The starting design was a nanobody (VHH) modelled against a copper chaperone from a Saprospirales bacterium.

Target sequence: MKSIILFFSIIAMGFSANAQYDHFSVRVDGLGCSFCAYGIESKFNELDGIKDIEVDLSSGTVTYKVSAGMEMDYELVKKMVDEAGYTTISVAIERADGTSGEYKVKKASDEAKMREASVKVYGNCGMCKDRIEKAALSVRGVESAKWDAESQTLEVIYNADRTNLNRVHRAVARVGHDTDEVTARDRVYNNLQECCKYERRD

Starting design: QVQLQESGGGLVQAGGSLRLSCAASGNSISTDPVGWYRQAPGKEREFVAGIRGTIPVYADSVKGRFTISRDNAKNTVYLQMNSLKPEDTAVYYCAAYDTDEDYEYWGQGTQVTVSS

Predicted starting complex, target first:
């Protein structure tokens, strides 16, 4: 029976109709408060064509999609974030045609003040990696955060004029992961998924 | 440690006005984002208005009727509520976000009742 080929053709046409969006991921400085998501969402909703806005307060990330024919670029995103009272850290764009890019805001003095550090952060799994890295990246002045489960080490690059390691320790602890300097609150740790739990030190 | 105390709630007729106060003690909230939230019986808590620096943000349901402001000398945030409607009836809470500690403090709430 060769009827399967005709069904695949129909399915393919359906998928083509759905694949016409550009995807945006925006890292925003200052998204720590409960209502911060509302302020950003409210600003972005003023522009027709933005869909599926999601704000992850733990990472300071705003994601959404727009129709591929819209002329939305880094400059417009930065303008909207500025007008909402926040600061853009970066904009990652994945276009419907498969091209992609990431645009970072440059600061004139930042290079001379950058510090690299290692932080012991306890966790067990790939979901821990995402949670830990997003929490560290939500700290103003953190440029890079990479956590490795085998070494249980978070490698951080940060601007020493804007932040310090204690803020990174506290940010990671607020999402449920102990460090060698800061203990997460029991309530937050106990709410982690089981694969993220480990034997805690006192 | 910051402690927040709401005041200014009460019973008011529809179309009336109230001013809520969120007074902070223990530490300054002058640089902290501060928000007002409300919870009606049987409903989830919802955002009403917030202020970050000098920039206010309002829920659509209160925009144009409510005004948030801060008085840093008094360590207090205000919510001026005008043109009140029965659907504004709720317990109103304030919350301040301590950026240095990455921690949010909540008040105990004040009741607002709008009669028709």
């Amino acid at each position: 029976m060769k009827s399967i080929i005709l069904f695949f053709s129909i399915i393919a046409m359906g998928f083509s109709a759905n694949a016409q969006y550009d995807h945006f991921s925006v890292r925003v400085d200052g998204l720590g408060c409960s209502f911060c998501a509302y302020g950003i969402e409210s600003k972005f909703n003023e522009l027709d064509g933005i869909k599926d806005i999601e704000v992850d307060l733990s990472s300071g990330t705003v994601t959404y999609k727009v129709s591929a024919g819209m002329e939305m670029d880094y400059e417009l995103v930065k303008k909207m974030v500025d007008e909402a009272g926040y600061t853009t850290i970066s904009v990652a764009i994945e276009r419907a045609d498969g091209t992609s890019g990431e645009y970072k805001v440059k600061k004139a003095s930042d290079e001379a003040k950058m510090r690299e550090a290692s932080v012991k952060v306890y966790g067990n799994c790939g979901m821990c990696k995402d949670r830990i890295e997003k929490a560290a990246l939500s700290v103003r002045g953190v440029e890079s955060a990479k956590w490795d489960a085998e070494s249980q080490t978070l490698e951080v690059i940060y601007n020493a004029d804007r932040t310090n390691l204690n803020r990174v320790h506290r940010a990671v602890a607020r999402v449920g992961h102990d460090t060698d300097e800061v203990t997460a609150r029991d309530r937050v740790y106990n709410n982690l998924q089981e694969c993220c739990k480990y034997e805690r030190r006192d | 440690q910051v402690q927040l105390q709401e005041s200014g709630g009460g019973l008011v007729q529809a179309g009336g006005s109230l001013r809520l106060s969120c007074a902070a003690s223990g530490n300054s909230i002058s640089t902290d984002p501060v928000g007002w939230y409300r919870q009606a019986p049987g409903k989830e808590r919802e955002f009403v208005a917030g202020i970050r620096g000098t920039i206010p943000v309002y829920a659509d349901s209160v925009k144009g009727r409510f005004t948030i402001s801060r008085d840093n000398a008094k360590n207090t945030v205000y919510l001026q509520m005008n043109s009140l409607k029965p659907e504004d009836t709720a317990v109103y809470y304030c919350a301040a976000y301590d950026t240095d500690e990455d921690y949010e403090y909540w008040g105990q709430g004040t009741q607002v009742t709008v009669s028709s």

Numbering is sequential along each chain. The binder's P33, Y37, F47, V57, Y97 and E104 gathered around target residues G32 to G39, a loop and helix bearing the aromatic F35 and Y38. R52 in CDR2 reached the target's G85 and Y86, while CDR3 ran beside its basic R167, R170 and R174. All structures and effects described here came from computational prediction, with nothing measured in a laboratory.

## Step 1: V34W, A59V

The binder's V34 and A59 only grazed target F35 and Y38, respectively. With both enlarged, predicted binding was essentially unchanged, and the starting design remained the running best. V59 now rested on target Y38, but W34 stayed marginal.

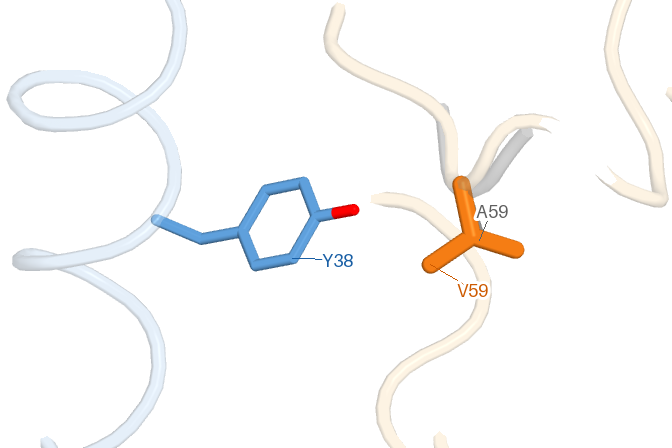
A59V beside target Y38, with the old side chain gray, the new one orange and the target blue. Each close-up shows one of several predicted models, with close polar atoms joined by dashes; a bond that most other predictions lack is treated as absent in the text.

## Step 2: G35V, G50R, A59G, E101R

Binder G35 and G50 lay at the edge of target F35, A59 brushed target Y38, and E101 formed a salt bridge with target R170. Computed binding went down. No reliable pose emerged, so crowding at the glycines and repulsion between arginines are only possible causes.

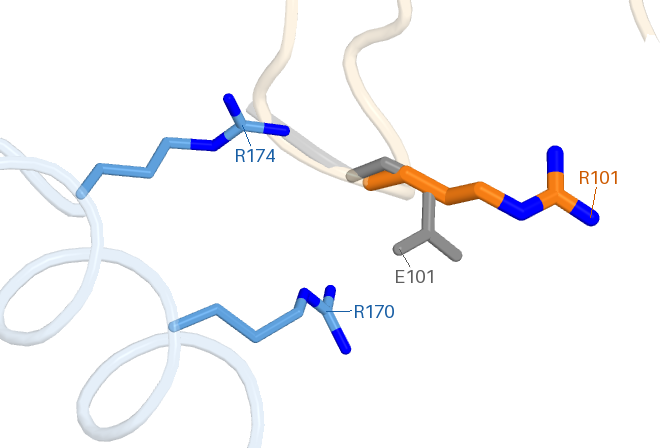
E101R overlaid on the earlier pose, with target R170 and R174.

## Step 3: G35T, Y97S

The binder's Y97 lay against target G32 and C33, and its G35 skimmed target F35. The pair of replacements was predicted to be harmful. The variant could not be placed with confidence, and either lost ring packing or added bulk could have been responsible.

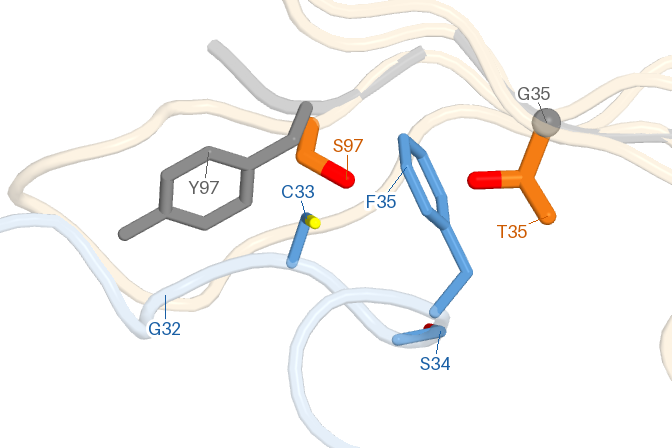
Y97S and G35T overlaid on the earlier pose, with target G32 to F35.

## Step 4: G50W

Binder G50, in faint contact with target F35, became tryptophan. Predicted affinity decreased, and the pose became uncertain. The large, rigid indole may have been the wrong shape for the space available.

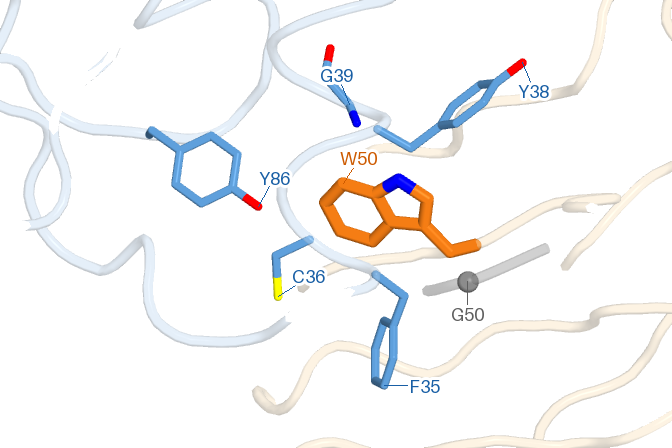
G50W among target F35, C36, Y38, G39 and Y86.

## Step 5: R52N, D102G

Binder R52 hydrogen-bonded to the target's G85 backbone and leaned on its Y86, while D102 hardly reached target R167 and R174. Predicted binding improved, and this became the running best.

N52 kept both contacts with a shorter, neutral side chain, and the G102 backbone bonded to target S138. Binder Y97 and T99 gained hydrogen bonds to the backbone of target S138 and R140. Glycine's flexibility may have let CDR3 settle there, although neither replacement was tested alone.

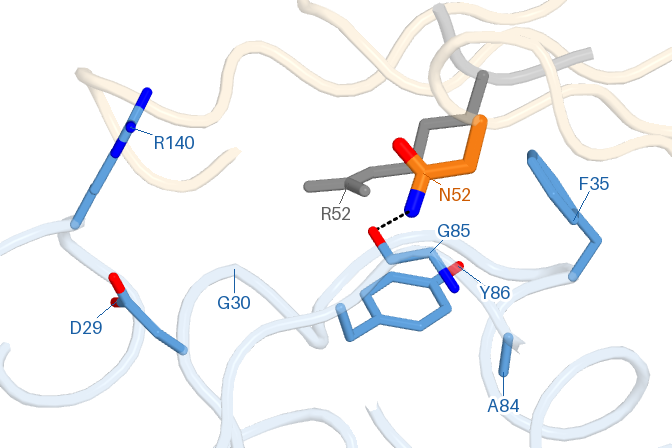
R52N near target A84, G85 and Y86.

## Step 6: Y58M, A59I, Y97F, D100Q

Binder Y58 and A59 bordered target Y38, Y97 bonded to target S138, and D100 formed a salt bridge with target R167. Together the replacements were predicted to weaken binding. I59 gained packing on target Y38, but F97 lacked the hydrogen-bonding hydroxyl and Q100 offered only a neutral hydrogen bond in place of the charge pair. The polar losses perhaps outweighed the packing.

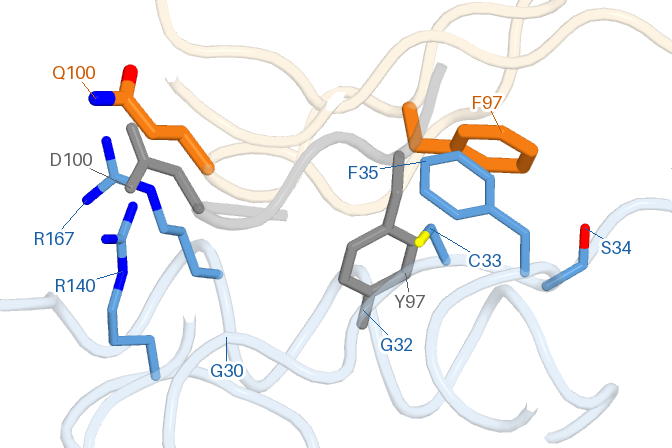
Y97F and D100Q with target C33, S34, F35 and R167.

## Step 7: P33R, Y97F, T99D, Y103D

In the running best, P33 and Y97 flanked target C33, T99 shared a backbone hydrogen bond with target R140, and Y103 rested on target R174. Computed binding went down sharply. With no trustworthy pose, the cause was unclear, though a long, charged arginine seems a poor substitute for a closely packed proline.

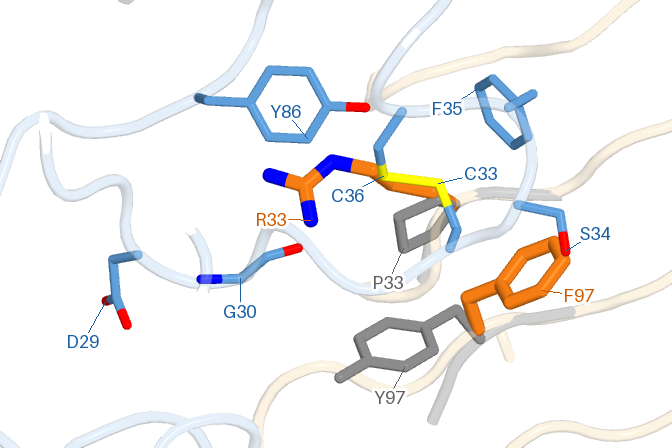
P33R and Y97F overlaid on the earlier pose, with target C33, F35 and C36.

## Step 8: I51M, N52I, V57H, D100V

Binder I51 grazed target F35, N52 bonded to target G85, V57 covered target F35, Y38 and G39, and D100 paired with target R167. Predicted binding was reduced. H57 found the backbone of target A84, but I52 and V100 could only pack. Giving up their hydrogen bond and salt bridge plausibly contributed.

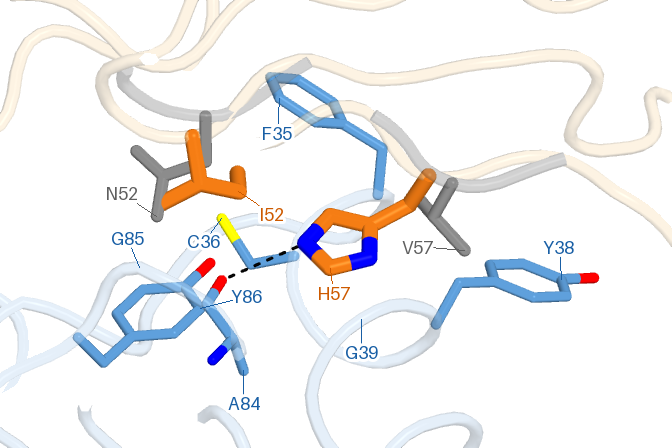
N52I and V57H with target C36, G39, A84, G85 and Y86.

## Step 9: T99D

The binder's T99 lay against target R140, their backbones hydrogen-bonded. Aspartate here decreased predicted affinity. D99 made a salt bridge with that arginine, but the backbone bond disappeared, as did the bond from binder Y97 to target S138. In this setting, the charge pair apparently did not repay the disturbance to the loop.

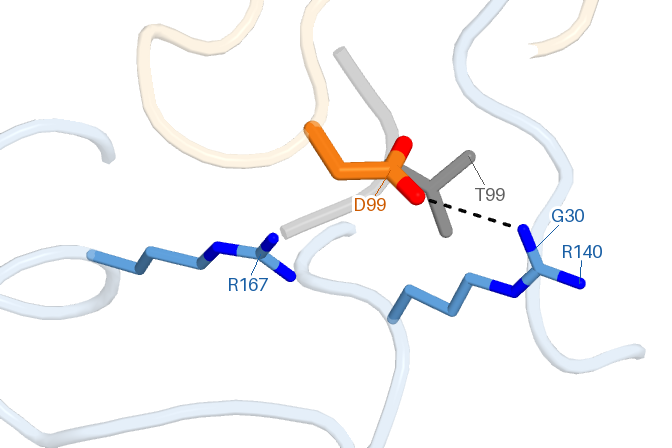
T99D with target G30, R140 and R167.

## Step 10: T99R

The same binder threonine, alongside target R140, next became arginine. Computed binding went up, and T99R joined the running best. R99 preserved the backbone bond and packing with target R140 and also reached the backbone of target G85. Its length and hydrogen-bond donors probably mattered more than the nearness of another positive charge.

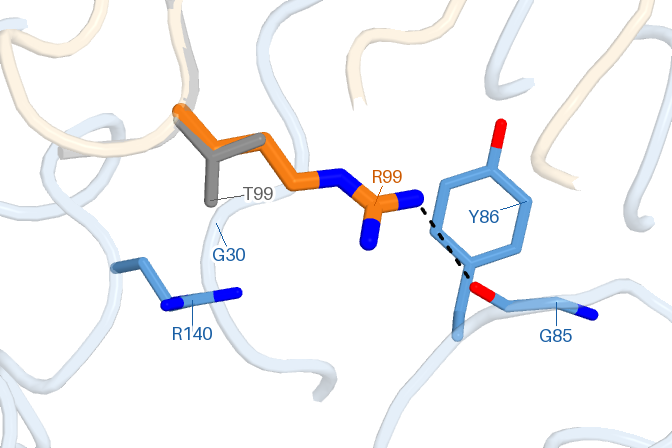
T99R with target G85, Y86 and R140.

## Step 11: N52W, R99Y, D100Y, E104S

All four binder residues made polar contacts: N52 and R99 with target G85, D100 with target R140 and R167, and E104 with target S34. Replacing them was predicted to be very harmful. No dependable pose remained, perhaps because three bulky aromatics and a short serine could not reproduce that network.

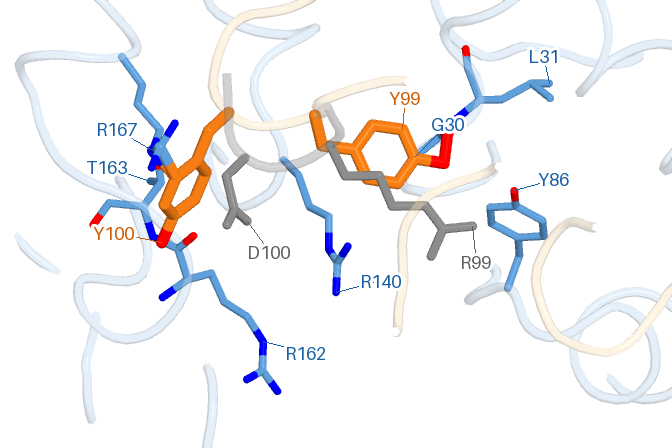
R99Y and D100Y with target Y86, R140 and R167.

## Step 12: G35F

Binder G35, lacking a side chain, only skimmed target F35. Phenylalanine here greatly reduced predicted binding. The new ring did pack against the target's, so the contacts alone do not explain the loss. The glycine may leave room that the target's ring needs, which would also fit the earlier sets containing valine and threonine.

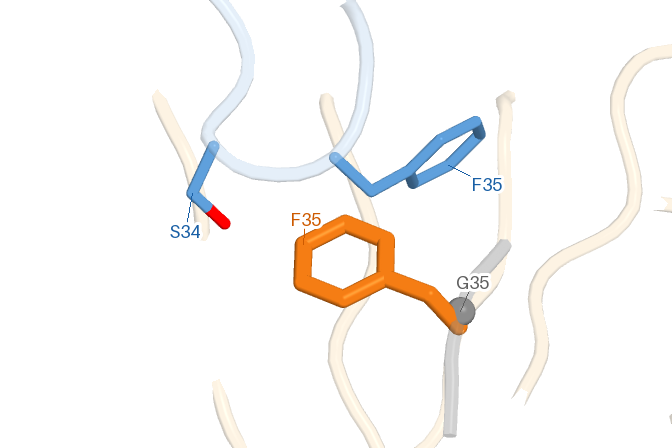
The binder's G35F beside target S34 and F35.

## Step 13: S28T, D32W

Neither S28 nor D32 in the binder's CDR1 had a lasting contact with the target. The replacements were predicted to be harmless but brought no clear gain, and they were not kept. T28 and W32 also stayed off the target, which probably explains the tolerance.

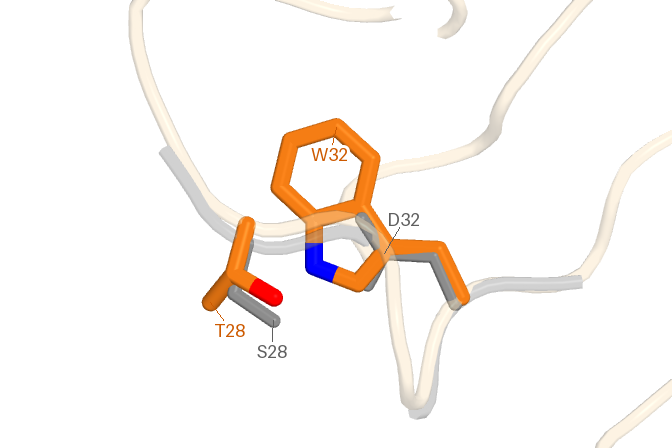
S28T and D32W, with no target residue near enough to draw.

## Step 14: Y97V

The binder's Y97 covered target G32 and C33 and bonded to the backbone of target G30 and S138. Predicted affinity decreased with valine. Of those contacts, V97 retained only target C33, suggesting that the position benefits from both the reach of the ring and its hydroxyl.

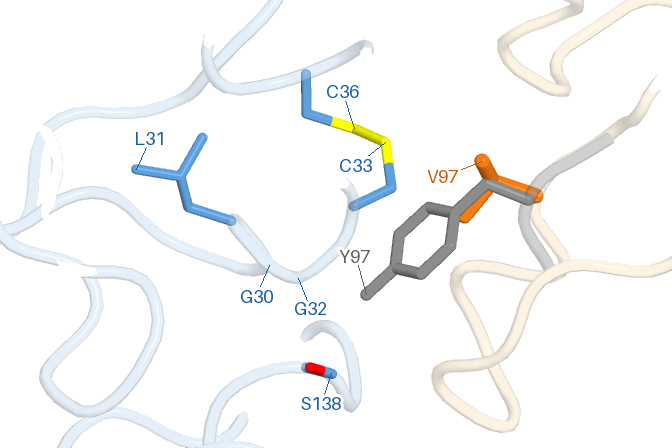
Y97V with target G30, G32, C33 and S138.

## Step 15: R99L, D100G

Binder R99 linked target G85 and R140, while D100 formed salt bridges with target R140 and R167. Computed binding went down. L99 lay against target G30 instead, and G100 made only glancing contact, so the lost polar links are the likely cause.

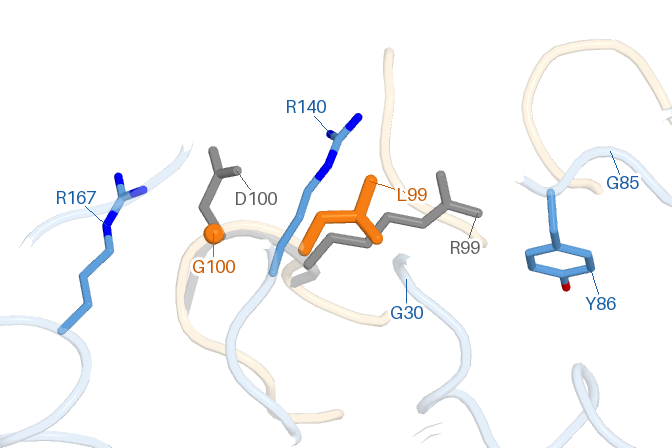
R99L and D100G with target G30, G85, R140 and R167.

## Step 16: G102N, E104D

The binder's G102 sat lightly by target S138 and V139, and its E104 bonded to both the backbone and side chain of target S34. The pair was predicted to weaken binding severely. N102 pressed on target S138, D104 scarcely reached target S34, and binder Y97 and R99 lost bonds to target S138 and R140. Either a too-short acid or a displaced loop could account for this.

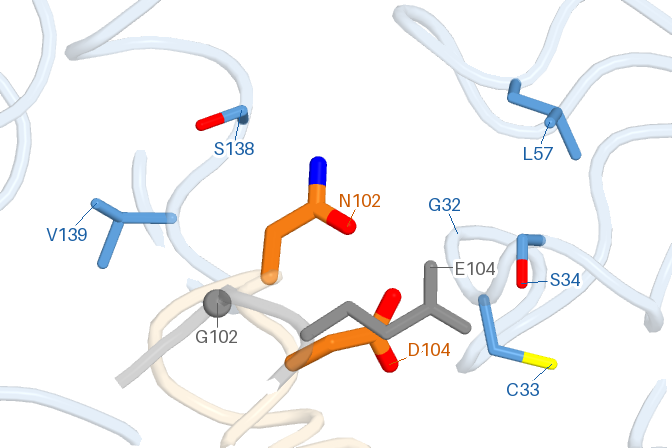
E104D and G102N with target C33, S34, S138 and V139.

## Step 17: N52I, V57T, Y97Q, E101D

Binder N52 bonded to target G85, V57 met target Y38 and G39, Y97 covered target G32 and C33, and E101 paired with target R167, R170 and R174. Predicted affinity decreased steeply. The pose was unresolved and no single cause could be assigned, though step 14 had already suggested a cost for losing the tyrosine.

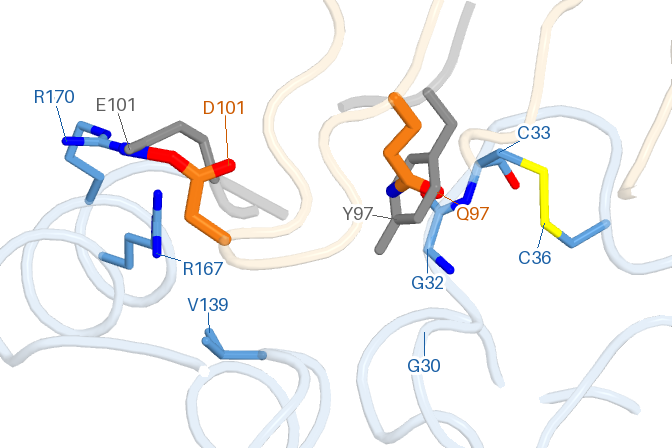
E101D and Y97Q with target G32, C33, R167 and R170.

## Step 18: D32W, G50Y, Y58F, R99D

The binder's D32 was off the interface, G50 and Y58 brushed target F35 and Y38, and R99 bonded to target G85 and R140. The combination was predicted to strengthen binding, and all four replacements were carried forward.

The pose shifted. Y50 nestled against target F35, C36, G39 and A84 and hydrogen-bonded to the A84 backbone. Binder D99 formed a salt bridge with target R140, while W32 and F58 made little or no contact. Y50 is a plausible source of the gain, since its slimmer ring and terminal hydroxyl may suit a space where tryptophan, and arginine in a mixed set, had fared poorly. It was never tested alone, however, and D99, unfavorable in step 9, may have been either a tolerated cost or a better fit in the new pose.

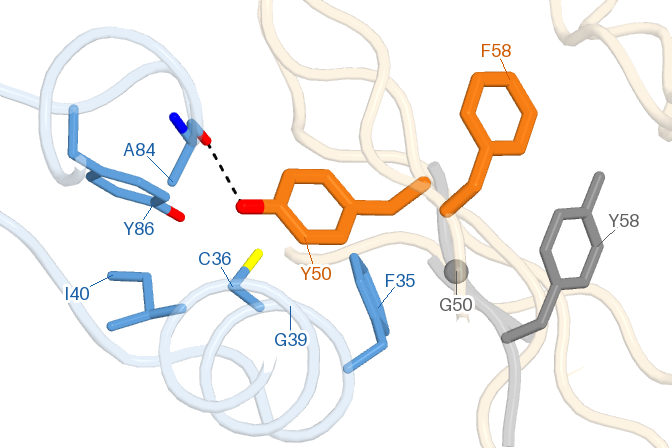
G50Y and Y58F with target F35, C36, G39 and A84.

## The resulting design

The best design overall came from step 18 and carried D32W, G50Y, R52N, Y58F, T99D and D102G relative to the start. Its predicted binding was greatly improved, and its interface was modelled with moderate confidence.

Final design: QVQLQESGGGLVQAGGSLRLSCAASGNSISTWPVGWYRQAPGKEREFVAYINGTIPVFADSVKGRFTISRDNAKNTVYLQMNSLKPEDTAVYYCAAYDDDEGYEYWGQGTQVTVSS

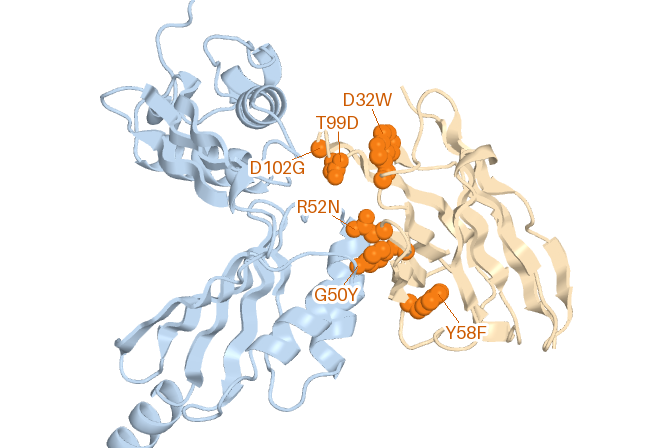
The final complex, with the target pale blue, the binder pale orange and side chains that differ from the start as orange spheres.

## What the target wants

The predictions favored a largely aromatic cradle around target F35 and its neighbors, built from binder P33, Y37, F47 and Y50, with glycine kept at binder position 35. Around it they favored polar groups of suitable reach: binder N52 to the target's G85 backbone and the full-length glutamate E104 to target S34. In CDR3 they favored tyrosine at 97 over target G32 and C33, glycine at 102, and the acidic D100 and E101 facing target R167, R170 and R174. Binder position 99, beside target R140, did best with arginine among single replacements, although the final design held aspartate.

The predictions argued against bulk at binder position 35, tryptophan at 50 and a small residue at 97. They also disfavored combinations that traded hydrogen bonds and salt bridges at binder positions 52, 100 or 104 for hydrophobic or shorter side chains.